The binder covers a surface of a DUF2488 family protein from Aphanocapsa feldmannii that is formed mainly by one helix and the loop that follows it. Phenylalanine and leucine side chains make the middle of this surface hydrophobic, while arginine, lysine and glutamate put charges around it.

Target sequence: MGIYHFVAASERFLCEEEPLEELLRERTRNYAEHDKAIDFWLVRQPAFLESGAIGPEVDSVPRPAAALISTDRKFITFMKLRLEFVLRGCFEAPSDTIADALASIGN

Starting minibinder, 82 residues: QDELDRYLRAAESGSLEAIFAAYVDLIENYSAYLRPDFPAAFDPAETRRDFEEVKDDEDLGLAPALPSLIERIIRRIRRRQR

Structure prediction before any mutation:
């Protein structure tokens, strides 16, 4: 159970147009070097956006959507600054409305 | 094109505050080329708060990364100016 922070946008924007793959790969390598458990995830078609828990602003995010999710709020703040034109928010999971923070409805 | 080079020069020689100011100005002046598929408005005050939150975090490294971010944004603008 915990608080998850996110930035969300279309899958095209986050997964194809922005060079996030290299950034996330480098962060993963750094985590491994410091024996740190992964606390960030790029999720395609994230279920939490459809839960009702975030609010009506999720309707502005084009579908299919994607989200970069993390329990590290400052990392998400940094990513919001880097990306700028994305939806930012947070949620608690597991909860009555969100059973799994990382669930995808597309796969 | 010559206008965008001003931002690159600012990124090379400014203080972190000056580089951030250049970043905000770049976003404000070129927002039409930067938006993804949805009509989110740029909010300079929120962006300033985000900057203040992360600027001193050595693990995130915003200070060394911000010039690279400006360069990446400019490449995106140039790609979309067709």
């Amino acid at each position: 159970m915990g608080i998850y922070h996110f930035v969300a946008a279309s899958e095209r924007f986050l997964c194809e147009e922005e060079p996030l793959e290299e950034l996330l790969r480098e962060r993963t390598r750094n985590y491994a070097e410091h024996d740190k458990a992964i606390d960030f995830w790029l999720v395609r078609q994230p279920a939490f956006l459809e839960s009702g828990a975030i609010g009506p602003e999720v309707d502005s995010v084009p579908r299919p959507a994607a989200a970069l999710i993390s329990t590290d709020r400052k990392f998400i703040t940094f990513m919001k600054l880097r990306l700028e034109f994305v939806l930012r928010g947070c949620f608690e999971a597991p909860s009555d409305t969100i059973a799994d923070a990382l669930a995808s409805i597309g796969n | 094109q010559d206008e965008l080079d001003r931002y690159l020069r600012a990124a090379e020689s400014g203080s972190l505050e000056a580089i951030f100011a250049a970043y905000v100005d770049l976003i404000e002046n070129y927002s039409a080329y930067l938006r993804p598929d949805f009509p989110a408005a740029f909010d300079p005050a929120e962006t300033r708060r985000d900057f203040e939150e992360v600027k001193d975090d050595e693990d995130l490294g915003l200070a060394p990364a911000l010039p690279s971010l400006i360069e990446r944004i400019i490449r995106r603008i140039r790609r979309r100016q067709r």

Every statement about binding here comes from a computed assessment of a modelled interface, so neither structures nor outcomes are measured.

In the starting design, binder helix 3 and the loop after it lie along the target helix, with V54, L60 and L62 gathered around target F78. Binder helix 2 and its following loop cover target F85, and helix 4 reaches target R82 and E18. Each variant is made from, and compared with, the reference, meaning the best design so far.

## Variant 1: T47A

T47A, in binder helix 3, leaves predicted binding essentially unchanged. The threonine only grazes target L81 and E84, and alanine still grazes L81, so there seems little to lose. A backbone hydrogen bond appears between binder A40 and target F85 without evident benefit. The starting design remains the reference.

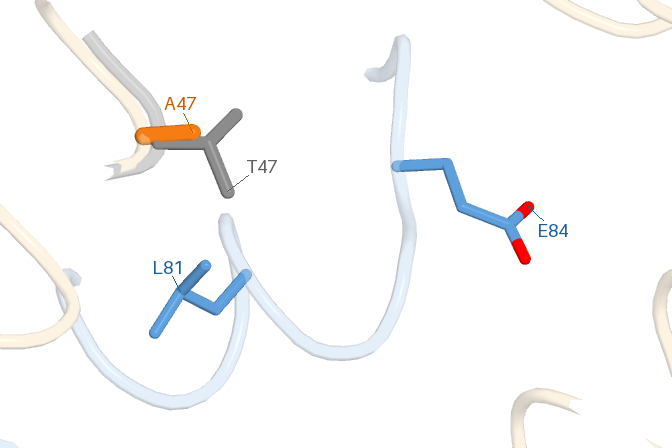
T47A beside target L81 and E84, with the old side chain in gray, the new one in orange and target residues in blue. In every panel, a dashed line is a polar contact in that particular model; the discussion ignores those that don't recur across predictions.

## Variant 2: F20W, F38M and L69F

With F20W in helix 2, F38M in the following loop and L69F in helix 4, computed binding goes down sharply. Binder W20 loses the phenylalanine's faint contact with target L81, M38 keeps target F85 and adds F13, and F69 rests on target F85 instead of R82. The larger aromatic side chains may fit poorly, but no single replacement can be blamed. None is kept.

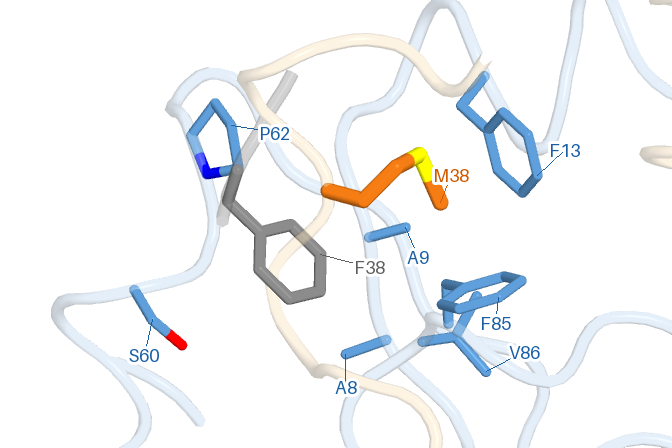
F38M, with target residues including F13, F85 and V86.

## Variant 3: D50T

Predicted binding is greatly reduced by D50T in helix 3. Binder D50 lies against target T77 and forms a salt bridge with target R88. Threonine keeps the packing but has no charge to pair with the arginine, and binder E53 also loses its hydrogen bond to target T77. These polar losses probably explain the drop, and D50 stays.

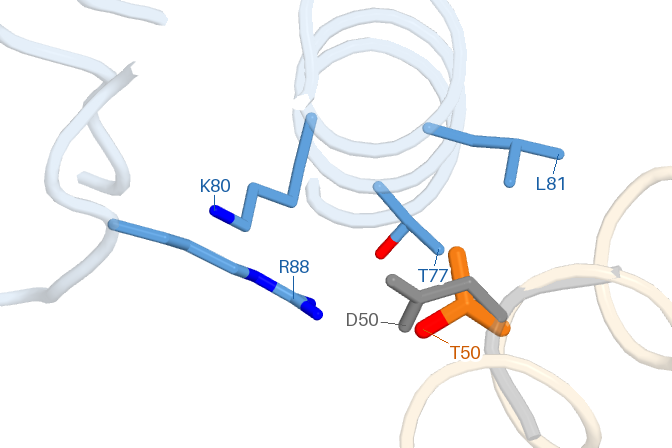
D50T among target T77, K80, L81 and R88.

## Variant 4: F51D

F51D, also in helix 3, sends computed binding far down. Binder F51 only brushes target L81, and the variant cannot be placed reliably on the target, so its contacts are unknown. The phenylalanine may support the binder's own hydrophobic core, where a charge would be costly. The replacement is dropped.

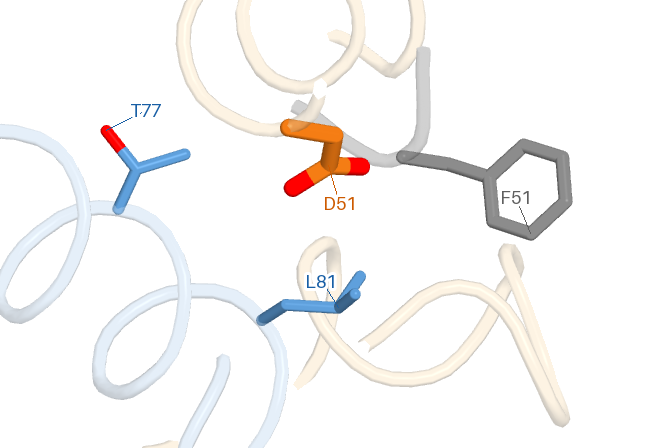
F51D laid onto the earlier design's pose, near target T77 and L81.

## Variant 5: I73R

With I73R in helix 4, computed binding goes up. The isoleucine has no consistent target contact, whereas binder R73 forms a salt bridge with target E18 and a hydrogen bond to the backbone of target R82. Arginine's length and charged tip plausibly let it engage polar groups that isoleucine cannot. Binder I27 also gains packing against target E84, and binder F38 against target V61. This variant becomes the reference.

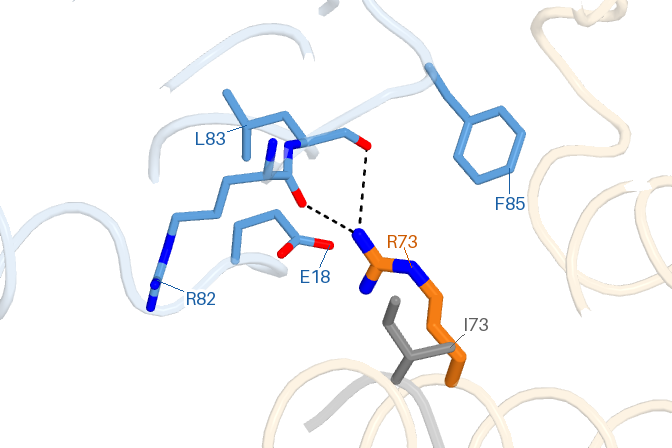
I73R with target E18, R82, L83 and F85.

## Variant 6: Y23K

Y23K in helix 2 brings a large reduction in predicted binding. Lysine preserves the tyrosine's hydrogen bond to the backbone of target L81 and even adds a salt bridge with target E84. Elsewhere, binder F38 and D57 lose their packing against target V61 and K74, respectively. The local contacts do not explain the drop, though the aromatic ring may give structural support that a flexible lysine cannot. Y23 is retained.

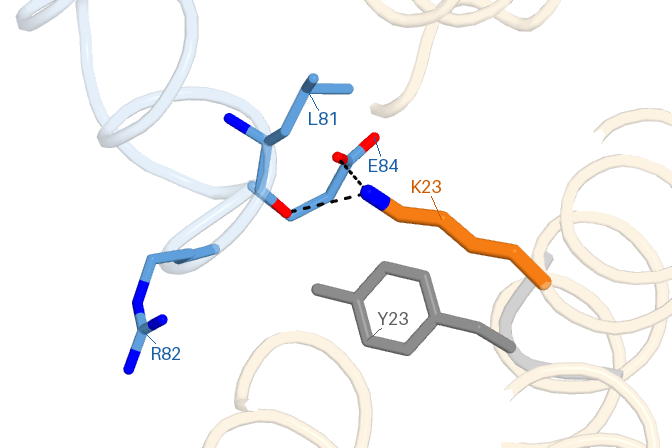
Y23K next to target L81, R82 and E84.

## Variant 7: F42Y

Computed binding holds about level with the loop replacement F42Y. Binder F42 rests against target E84, while tyrosine makes no lasting target contact, and the hydrogen bond from binder E53 to target T77 disappears. Both contacts look dispensable here. Since D50T loses that same hydrogen bond, its missing salt bridge becomes the likelier cause of its drop. The reference stands.

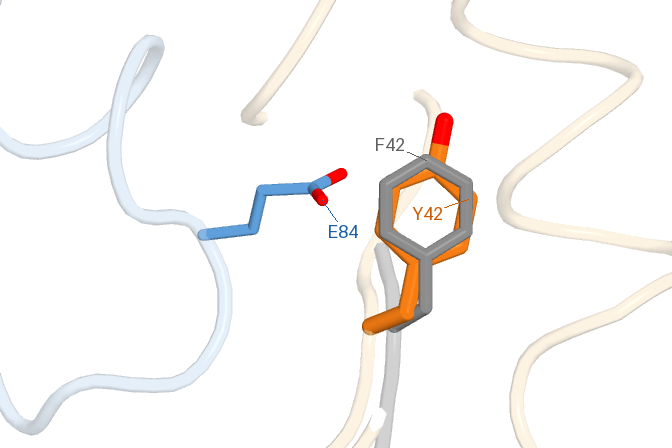
F42Y beside target E84.

## Variant 8: R35K

R35K, in the loop after helix 2, makes no appreciable difference to predicted binding. Both side chains lie against target F85. Each has a hydrocarbon stem ending in a positive charge, and either stem presumably serves to cover the ring. The reference keeps R35.

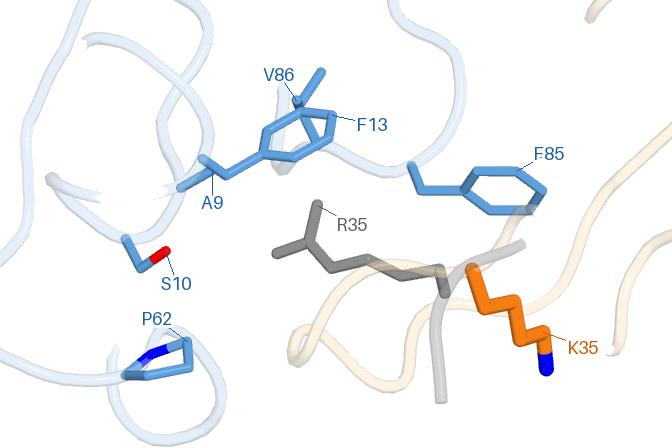
R35K, with target residues including F13, P62 and F85.

## Variant 9: L66I

Predicted binding is reduced by L66I in helix 4. Neither residue contacts the target consistently, so the interface offers no direct explanation. Isoleucine branches closer to the backbone, which could disturb the helix or its packing within the binder. L66 stays.

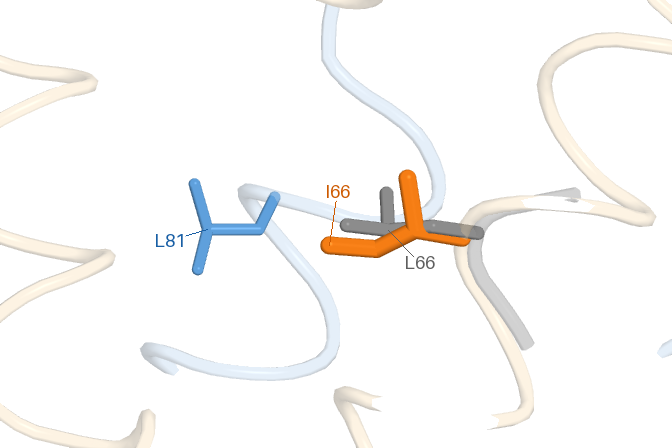
L66I shown with target L81.

## Variant 10: L34F

After L34F in helix 2, computed binding is much the same. Phenylalanine sits against target F85 as leucine does, suggesting that either hydrophobic side chain suffices. Binder R73 loses its hydrogen bond to the backbone of target R82 without an evident net cost. The replacement is not carried forward.

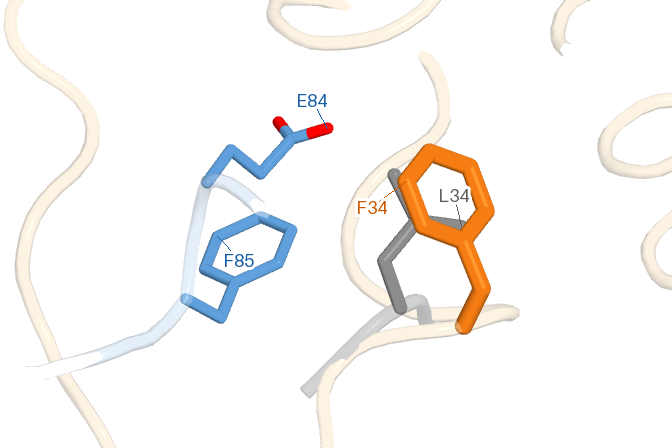
L34F near target E84 and F85.

## Variant 11: F38S

The loop replacement F38S leaves predicted binding about unchanged. This is surprising, because binder F38 packs against target S60, V61, F85, V86 and L87, whereas the small, polar serine only skims F85. The contacts do not explain this tolerance, and they show that a well-connected residue need not be essential. The reference still carries F38.

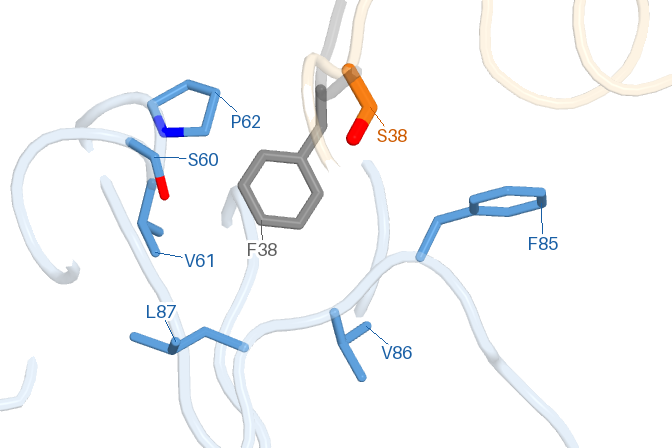
F38S with target S60, V61, P62, F85, V86 and L87.

## Variant 12: A40I, L60F and L69V

Computed binding goes down when the loop replacements A40I and L60F are combined with L69V in helix 4. Binder I40 just reaches target L87, and V69 contacts target F85 in place of R82. Binder L60 fits against target K74, F75 and F78, but F60 keeps only F78. A rigid ring may suit that spot less well, although this variant cannot separate the three effects. The set is not adopted.

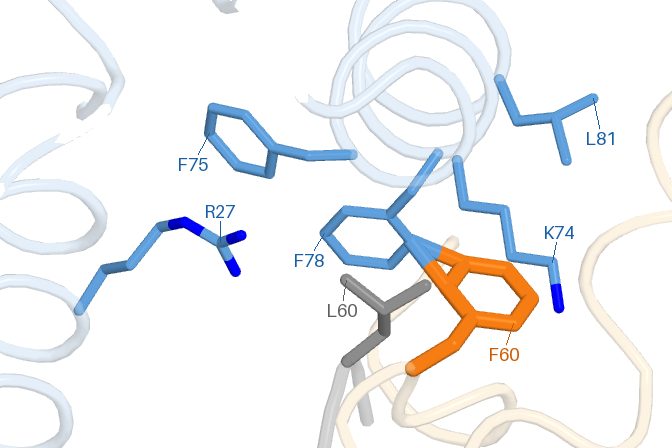
L60F with target R27, K74, F75, F78 and L81.

## Variant 13: E12A, A40I and L69V

Predicted binding is improved when E12A in helix 1 accompanies A40I and L69V. Binder I40 now packs against target L87, a hydrophobic contact that alanine does not make. V69 preserves the leucine's contact with target R82, while binder F38 leaves target S60. Position 12 has no stable target contact before or after.

The new packing is a plausible source of the gain, but no replacement is tested alone. This variant differs from variant 12 at both positions 12 and 60, so either could account for their opposite outcomes. All three replacements join I73R in the new reference.

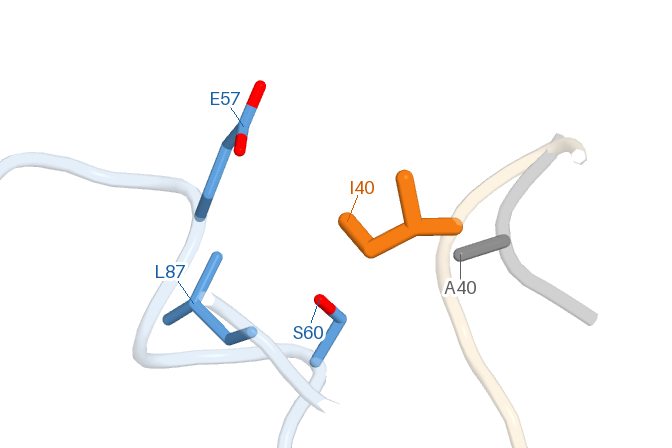
A40I near target E57, S60 and L87.

## Variant 14: S15D, P39G and L60F

Together, the loop replacements S15D, P39G and L60F reduce predicted binding. Binder position 15 makes no regular target contact either way, and G39 loses most of the proline's contact with target S60. This time F60 keeps target K74, F75 and F78, and binder P36 and F38 gain packing, so the contacts give no clear cause. Glycine may loosen its loop, or F60 may fit less comfortably than its contacts suggest. The reference is unaltered.

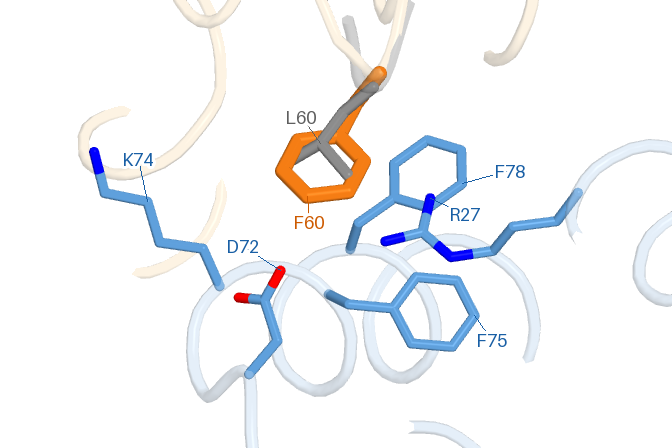
L60F with target R27, D72, K74, F75 and F78.

## Variant 15: F38Y, L62V and R72K

Computed binding falls steeply with F38Y and L62V in the loops and R72K in helix 4. Binder Y38 keeps target F85 but loses V86. Where binder L62 covers target F78 and L81, the shorter valine scarcely reaches F78. K72 gives up the arginine's salt bridge with target E18 and its packing against P19.

The binder also shifts on the target, rearranging contacts around target E84 and F85. Weaker hydrophobic packing and the lost charge pair could both contribute. None of the replacements is kept.

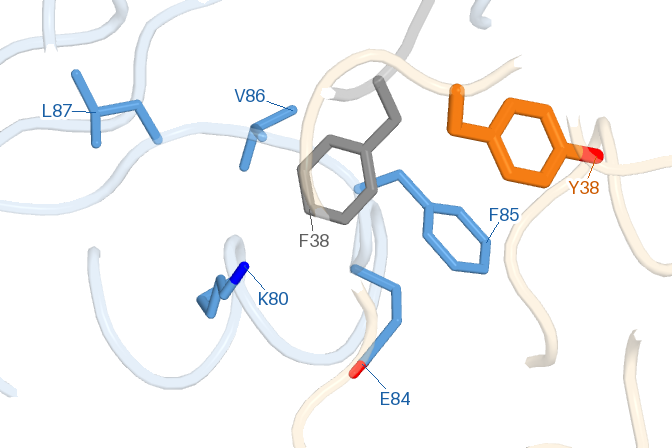
F38Y among target K80, E84, F85, V86 and L87.

## Variant 16: L34M, F38R and D57F

L34M in helix 2, with F38R and D57F in the loops, lowers predicted binding. Binder M34 still lies against target F85, but R38 leaves target F85 and V86 for glancing contacts with S60 and P62. F57 trades the aspartate's salt bridge with target K74 for packing against K74, F75 and F78, and binder I40 moves from target L87 to F85. The added packing apparently fails to offset the losses, though the individual effects are unresolved. The reference is retained.

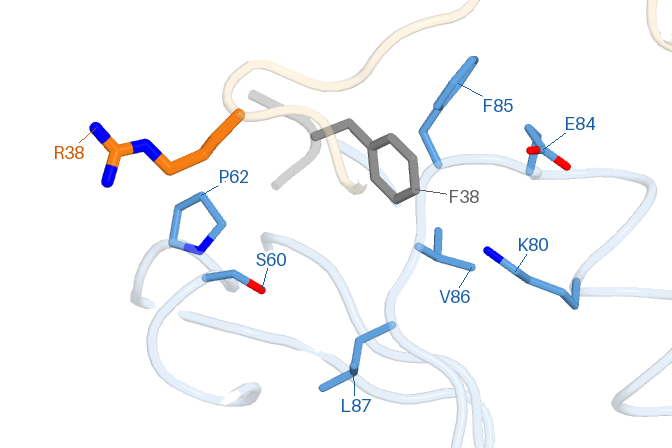
F38R, with target residues including S60, P62, F85 and V86.

## The final design

The best design overall is variant 13, which carries E12A, A40I, L69V and I73R. Its predicted binding is improved over the start, and its interface is modelled with confidence.

Final sequence: QDELDRYLRAAASGSLEAIFAAYVDLIENYSAYLRPDFPIAFDPAETRRDFEEVKDDEDLGLAPALPSVIERRIRRIRRRQR

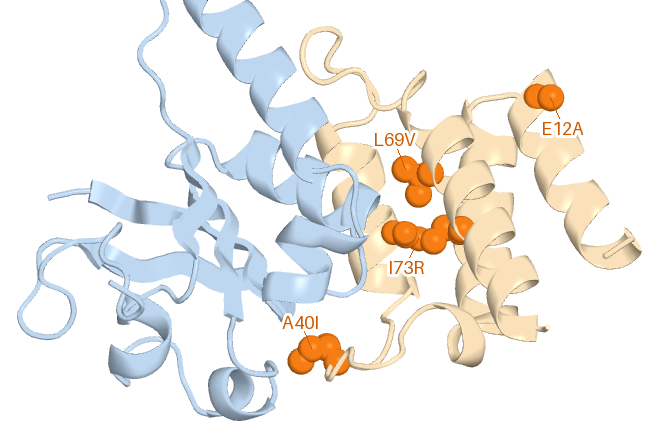
The whole final complex, with the target in pale blue, the binder in pale orange and side chains that differ from the start as orange spheres.

## What the predictions favor

The predictions favor hydrophobic cover over target F78 and L81, supplied by binder V54, L60 and L62. Leucine is the safer choice at 60 and 62, since every variant with L60F or L62V fares worse, though always alongside other replacements. Around target F85 there is more freedom, as L34F, R35K and F38S are each tolerated. Binder I40 against target L87 and V69 against target R82 are favored as a set with A12.

Around this center, the predictions favor complementary charges. Acidic binder residues E46 and D50 face target R88, E53 faces target R73, and D57 faces target K74, with the clearest evidence for D50. On binder helix 4, R72 and R76 pair with target E18. Arginine at binder position 73 is the only replacement that improves predicted binding on its own, and in the final model it hydrogen-bonds to the backbone of target R82 and L83.

The replacements to avoid are D50T, Y23K despite its added salt bridge, and F51D and L66I, which hardly involve the target directly. The last two suggest that predicted binding depends on preserving the binder's own packing as well as on matching the target's hydrophobic center and charged rim.